Engineer: The target is a bacterial Amphi-Trp domain-containing protein.

Target sequence: MDREIVKRIVDEAREDESNLVVWDKRDTFTVEPKAEVSVEDEYLRVKMEDGKATVYVEYDAIYKLVVEKDRSSRPGTRAGFGATRG

Starting minibinder: SLFNQPIPSIAELIRALKRDYGGKYVSVVIKQISDNLLHVKLWVRDPDDDGDGDGARYSLILLEAERNPKTGLWRVDPNSEQYYPYPQ

Co-folded model of the target and the binder:
């Protein structure tokens, strides 16, 4: 995958606080909003939130990227409980 | 060789893989599953990949590398290599 395309999709997912699903040829993994992500020169670096795994994916290994929009209501769409004042 | 070389970083590991596998190197995914253990998933071209028909023929090579905690250097385990011919 082209690095500039990867960077744009990663930035979009991070800004939206959405999950990013990374597909290689056999496996997928999910980049959660709190994971540490860096778009390096040679690879995408992902340090998982639990701190147990860091994944280094060359851009040519990326088959597909999926931004998981809103698995439920967005946080700002809570029913009005009258807590909107300040 | 790849197996006898102490490797100081992930970037140097990728460079070593590219050099050792040469023109058949395609791409790699490296997962650091602990401070001192990497799982390496390497795709390589088959010699018969002429691009005819419906796709490139890639074989999968799995490797492990261990970090010496005293030196911080990685070394690929020569007994870890698993080779899977291009998928069916």
């Amino acid at each position: 995958m082209d690095r500039e395309i990867v960077k744009r999709i990663v930035d979009e997912a991070r800004e939206d606080e959405s999950n990013l699903v990374v597909w290689d040829k056999r496996d997928t993994f999910t980049v959660e909003p709190k994971a540490e992500v860096s778009v390096e020169d040679e690879y995408l670096r992902v340090k998982m939130e639990d701190g147990k795994a860091t994944v280094y994916v060359e851009y040519d290994a990326i088959y597909k990227l999926v931004v998981e929009k809103d698995r439920s209501s967005r946080p700002g769409t809570r029913a009005g409980f009258g807590a909107t004042r300040g | 060789s790849l197996f006898n070389q102490p490797i100081p970083s992930i970037a140097e590991l990728i460079r070593a893989l590219k050099r050792d596998y040469g023109g058949k190197y395609v791409s790699v995914v490296i997962k650091q599953i602990s401070d001192n253990l990497l799982h390496v998933k390497l795709w390589v071209r088959d010699p018969d990949d002429d691009g005819d028909g419906d796709g490139a023929r890639y074989s999968l090579i799995l490797l492990e590398a261990e970090r010496n905690p005293k030196t911080g250097l990685w070394r690929v385990d020569p007994n870890s290599e698993q080779y899977y011919p291009y998928p069916q």

All structures and binding outcomes here are computational predictions, and none has been measured.

The first variant combines Q32F and K41R. Q32, on the binder's first strand, packs against target T54 and pairs with its backbone. K41, on the second strand, forms salt bridges with target D24 and D27. What happens?

Analyst: The pair is predicted to weaken binding greatly. F32 touches target T54 and Y56 but lacks the backbone hydrogen bond, and R41 bridges only to target D27. Either loss could be responsible, and the starting design remains the running best.

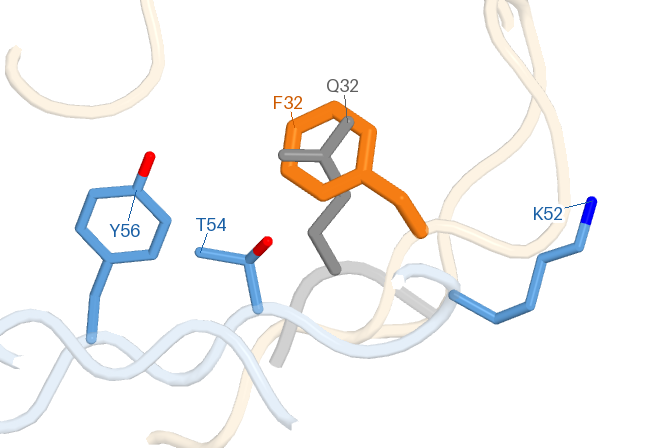
Q32F near target K52, T54 and Y56, with the old side chain gray, the new one orange and target residues blue. Throughout, dashed lines are the polar contacts of just the one model drawn; the discussion ignores those that don't recur across predictions.

Engineer: What about S27T? This first-strand serine rests against D60 and A61 in a target helix.

Analyst: Predicted affinity increases, making this the running best. T27 touches the same residues, and binder W43 gains a hydrogen bond to target D24, though binder Y25 loses contact with target E58. Threonine's branched side chain suits strands and may steady this one.

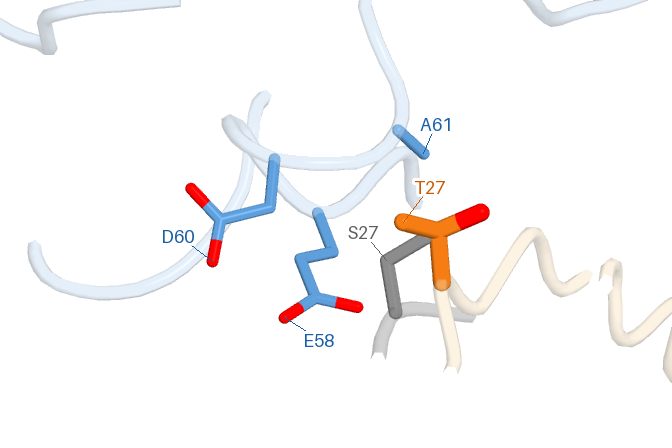
S27T with target E58, D60 and A61.

Engineer: Next come I14A and Q88D. I14, in the binder's first helix, packs against target Y43, while the terminal Q88 only grazes target R26.

Analyst: This variant is predicted to bind much worse. Neither new residue keeps a steady target contact, and binder I10 also leaves target Y43. Uncovering that aromatic ring is the likelier cause, although the mutations are not separated.

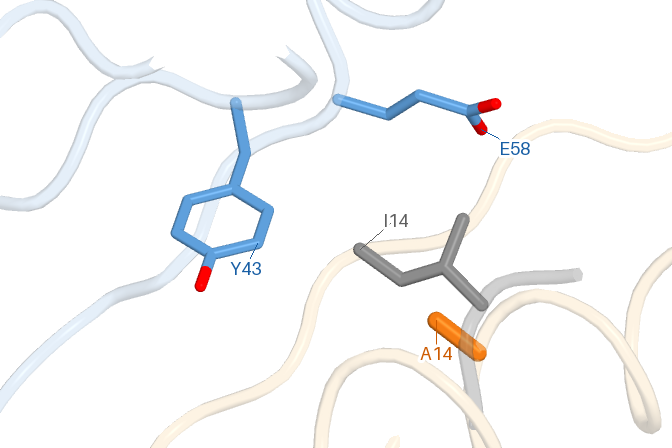
I14A with target Y43 and E58.

Engineer: And I30F with K31H, both on the first strand? I30 pairs backbones with target Y56 and packs against it, and K31 touches target A53.

Analyst: Together they are predicted to be harmless, without improving on the running best. F30 preserves both interactions with Y56, and H31 leans on target V55. Backbone pairing can survive a side-chain swap, which may explain the tolerance.

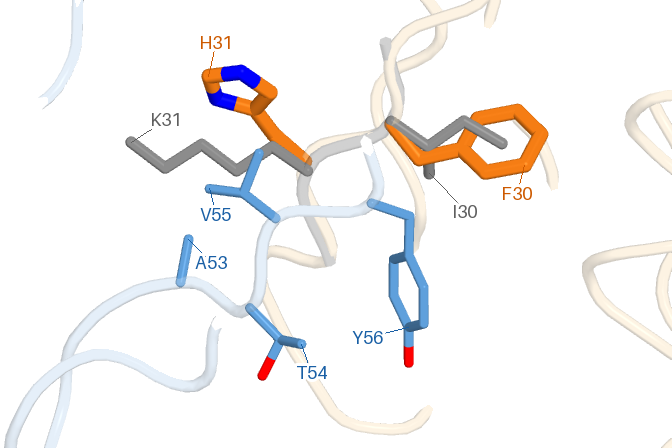
I30F and K31H with target A53, T54, V55 and Y56.

Engineer: How do A11V and K41Y fare? Helix residue A11 brushes target E42 and Y43, and K41 bridges target D24 and D27.

Analyst: Predicted affinity decreases sharply. V11 packs against target Y43, but binder I10 loses that contact, and Y41 has no steady partner. Removing the positive charge beside two aspartates is a plausible cause, though V11 may contribute.

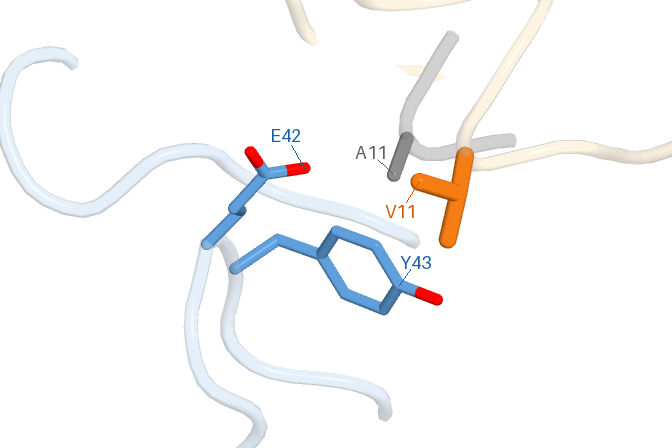
A11V with target E42 and Y43.

Engineer: What of Q5L, in a binder loop, and S59D, on the third strand? Neither original residue has a lasting target contact.

Analyst: Predicted binding is essentially unchanged, so the running best stands. The replacements do not engage the target either, which probably explains it.

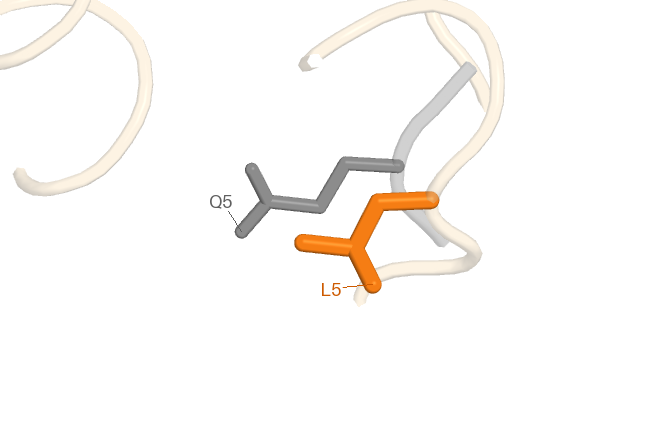
Q5L, with no target residue close enough to draw.

Engineer: Now take T27D and I30L. Binder T27 rests on target D60 and A61, and I30 lies paired with target Y56.

Analyst: They are predicted to stabilize the complex, and both enter the running best. Binder D27 keeps those contacts and adds a salt bridge to target K25, while L30 preserves the pairing and packing with Y56. The bridge may offset the nearby negative charges of target E58 and D60, but the gain could also come from leucine.

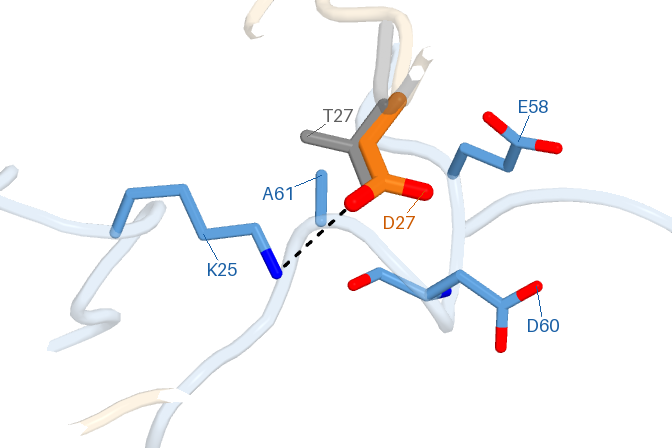
T27D with target K25, E58, D60 and A61.

Engineer: Then there is D27S with D54E. Binder D27 bridges to target K25 and touches D60 and A61, and binder loop residue D54 touches target Y63.

Analyst: The predicted effect is neutral, and neither is kept. S27 gives up the bridge but hydrogen-bonds to the backbone of target D60. E54 hydrogen-bonds to target Y63, and binder K18 gains a salt bridge to D60. These may compensate, so the bridge to K25 looks replaceable.

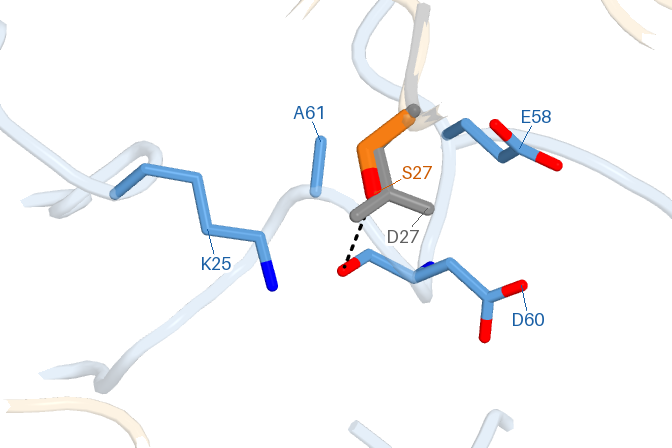
D27S with target K25, E58, D60 and A61.

Engineer: What does K31V do alone? The lysine touches target A53 from the binder's first strand.

Analyst: Predicted affinity holds about level, leaving the running best in place. V31 packs against target V55 instead, as histidine does. This position apparently needs no positive charge.

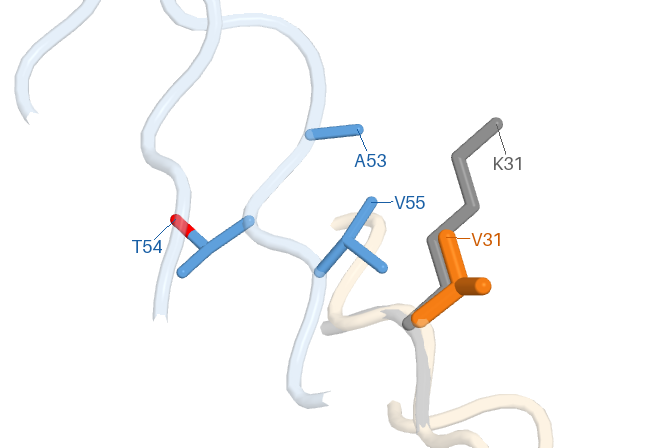
K31V with target A53, T54 and V55.

Engineer: Consider W43F and S59N. W43, on the binder's second strand, hydrogen-bonds to target D24 and packs against target K25, R26 and D27. S59 has no steady contact.

Analyst: This pair is predicted to strengthen binding and becomes the running best. F43 lies against target D24, K25 and R26 without the hydrogen bonds, while N59 stays off the target. The smaller ring may fit this loop better, though an indirect effect of N59 cannot be excluded.

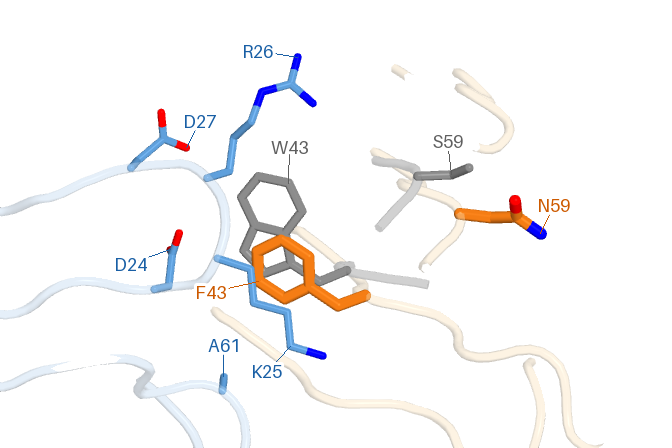
W43F and S59N with target D24, K25, R26, D27 and A61.

Engineer: What about F43V with Y58D? Binder F43 covers target D24 through R26, and Y58, in a binder loop, packs against target K25.

Analyst: They are predicted to be very harmful. V43 reaches only R26, D58 makes a backbone hydrogen bond with R26, and binder D27 loses its bridge to K25. Removing both rings probably leaves too little surface against the target loop.

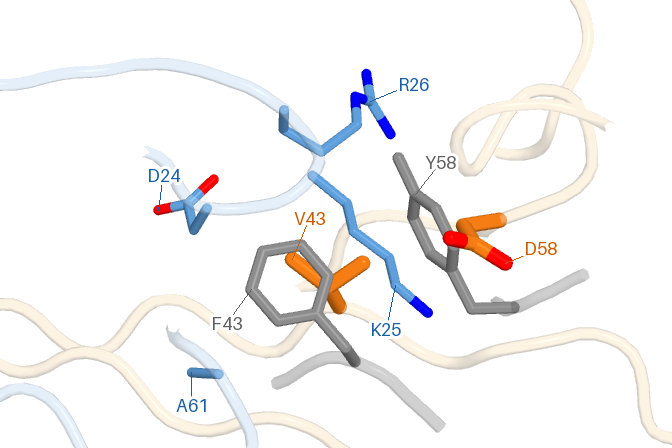
F43V and Y58D with target D24, K25, R26 and A61.

Engineer: Next are R15E and V29D. R15, in the binder's helix, forms a salt bridge with target E42, and first-strand V29 packs against target D24 and V57.

Analyst: The variant is predicted to bind far worse, with no reliable arrangement from which to read contacts. E15 would presumably repel E42, and D29 would put a negative charge between an aspartate and a nonpolar valine. Either might be enough.

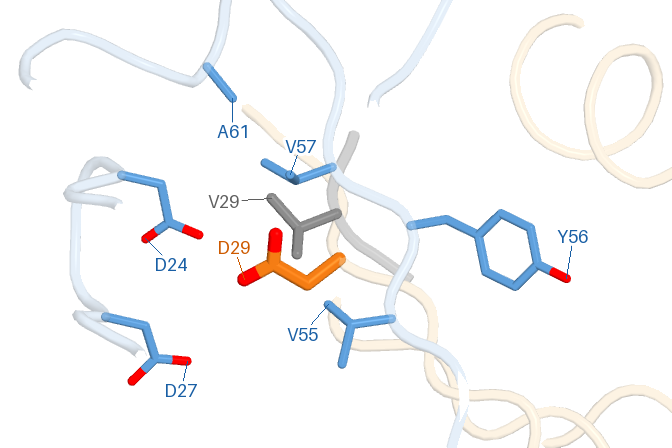
V29D with target D24, D27, V55, Y56, V57 and A61.

Engineer: And K41P by itself, replacing the second-strand lysine that bridges target D24 and D27?

Analyst: It is predicted to destabilize the complex severely. P41 makes no steady target contact. Losing the bridges fits the other substitutions here, but proline also lacks a backbone NH and may distort the strand.

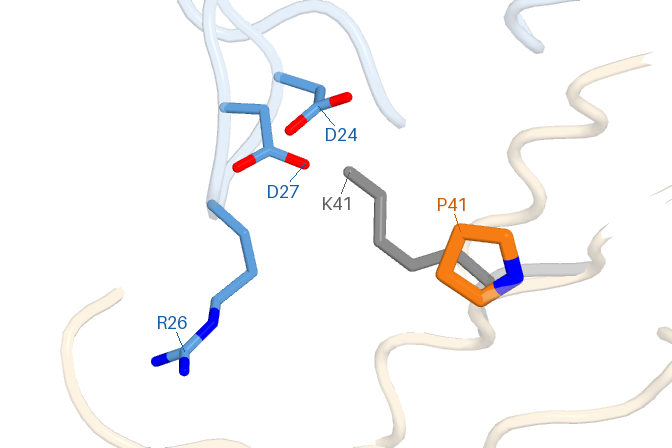
K41P with target D24, R26 and D27.

Engineer: How about F43Y and L60D? Binder F43 lies on target D24, K25 and R26, and L60, on the third strand, only skims R26.

Analyst: Predicted affinity decreases. Binder Y43 keeps the packing and hydrogen-bonds to target D24, and binder D60 bridges to R26. However, binder K41 loses its bridge to D24. The new polar contacts may not repay that loss and the cost of shedding water.

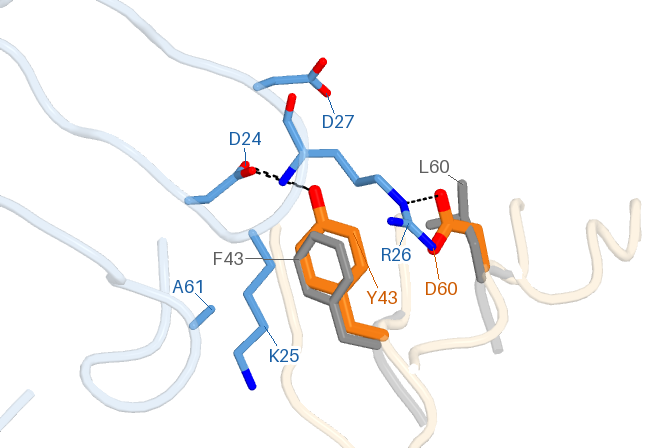
F43Y and L60D with target D24, K25, R26, D27 and A61.

Engineer: What happens with L30N and K41Q? Binder L30 pairs and packs with target Y56, and K41 holds the two target aspartates, D24 and D27.

Analyst: These are predicted to weaken binding drastically, and the binder's placement becomes too uncertain to assign contacts. Glutamine cannot form salt bridges, and asparagine offers Y56 little nonpolar surface, so both could contribute.

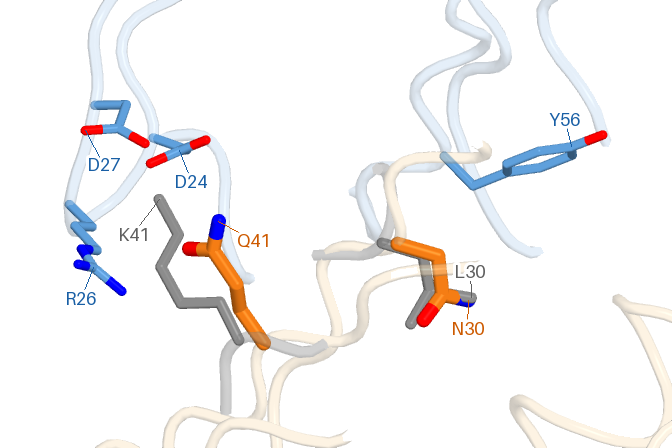
L30N and K41Q with target D24, R26, D27 and Y56.

Engineer: Take F43N with R45H. Binder F43 spans target D24 through R26, and R45, in a binder loop, sits near the similarly charged target K25.

Analyst: A large decrease in affinity is predicted. N43 touches only K25, and H45 has no steady contact. Any relief from repulsion seems outweighed by lost ring packing, echoing the valine variant.

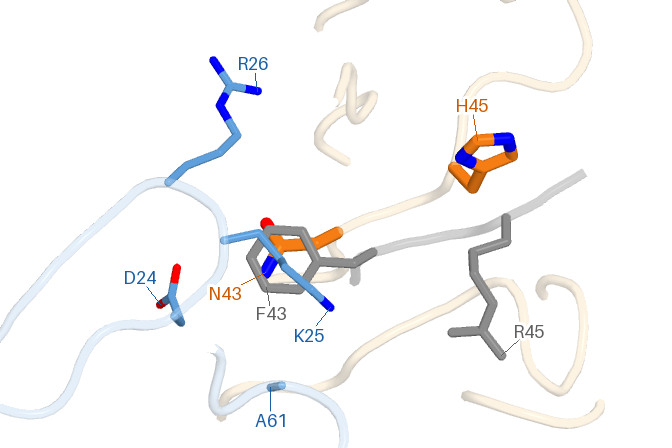
F43N and R45H with target D24, K25, R26 and A61.

Engineer: What about A11N, at the helix position that lightly touches target E42 and Y43?

Analyst: It is predicted to be harmless but no better, so it is not kept. N11 packs against target Y43 and hydrogen-bonds to it, while binder I10 loses contact with that ring. The exchange may roughly balance.

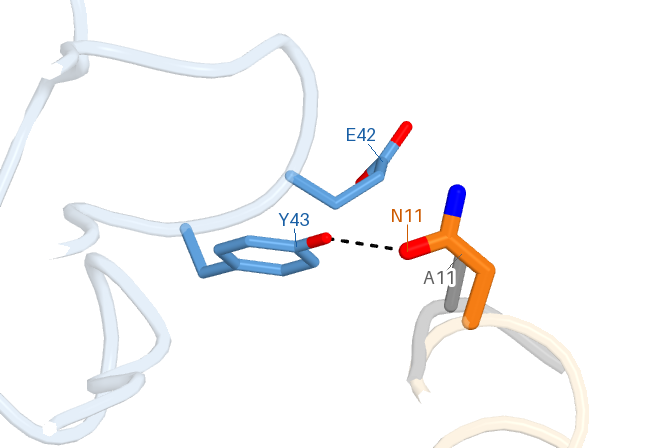
A11N with target E42 and Y43.

Engineer: And I10V with Y58D? Helix residue I10 packs against target Y43 and Y56, and binder Y58 against target K25.

Analyst: The combination is predicted to bind worse. V10 reaches only Y56, and binder V29 loses contact with target D24. D58 gains a salt bridge to K25 and a backbone hydrogen bond with R26, but these apparently do not replace the lost packing. Neither mutation is isolated.

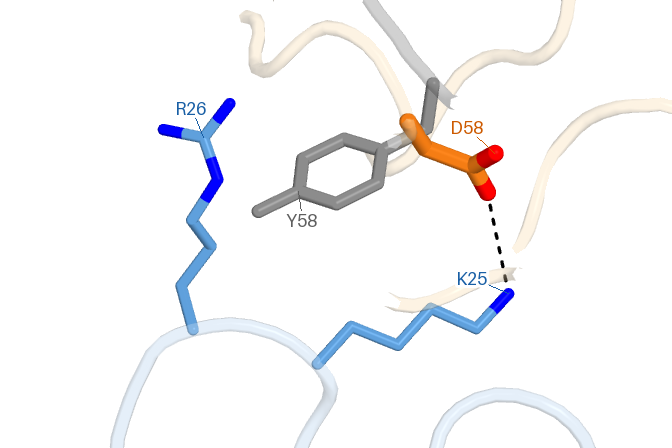
Y58D with target K25 and R26.

Engineer: Which design is best overall, and what does this target want?

Analyst: The best carries S27D, I30L, W43F and S59N relative to the start. It is predicted to bind far better, with a confidently modelled interface.

Final sequence: SLFNQPIPSIAELIRALKRDYGGKYVDVVLKQISDNLLHVKLFVRDPDDDGDGDGARYNLILLEAERNPKTGLWRVDPNSEQYYPYPQ

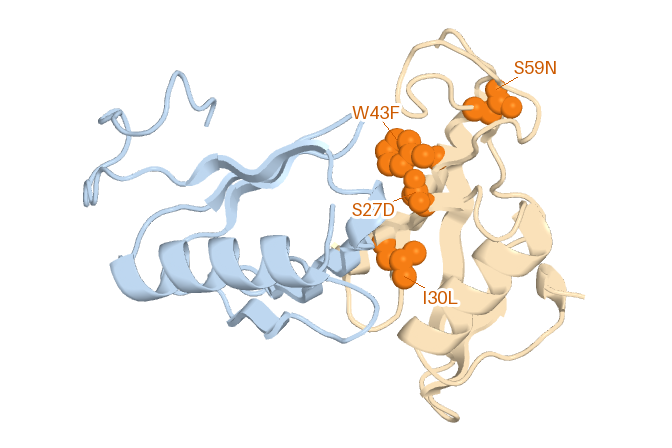
The whole final complex, with the target pale blue, the binder pale orange and side chains that differ from the start as orange spheres.

The predictions favor a binder strand that pairs through positions 28, 30 and 32 with target E58, Y56 and T54. They favor nonpolar side chains along it: valine at 29, and leucine, isoleucine or phenylalanine at 30. Position 31 is permissive, and 27 accepts small polar residues, including aspartate.

Against the target loop from D24 to D27, they favor lysine at binder position 41 and aromatic rings at 43 and 58, with phenylalanine the apparent preference at 43. On the binder helix, they favor keeping I10 and I14 against the target tyrosines, with R15 and K18 facing target E42 and E58.

The predictions argue against replacing K41, even with arginine, shrinking the nonpolar contacts, or introducing acids at 15 and 29, although most of that evidence comes from paired mutations. An added salt bridge or hydrogen bond is no assurance of better predicted binding when it costs existing packing or charge pairs.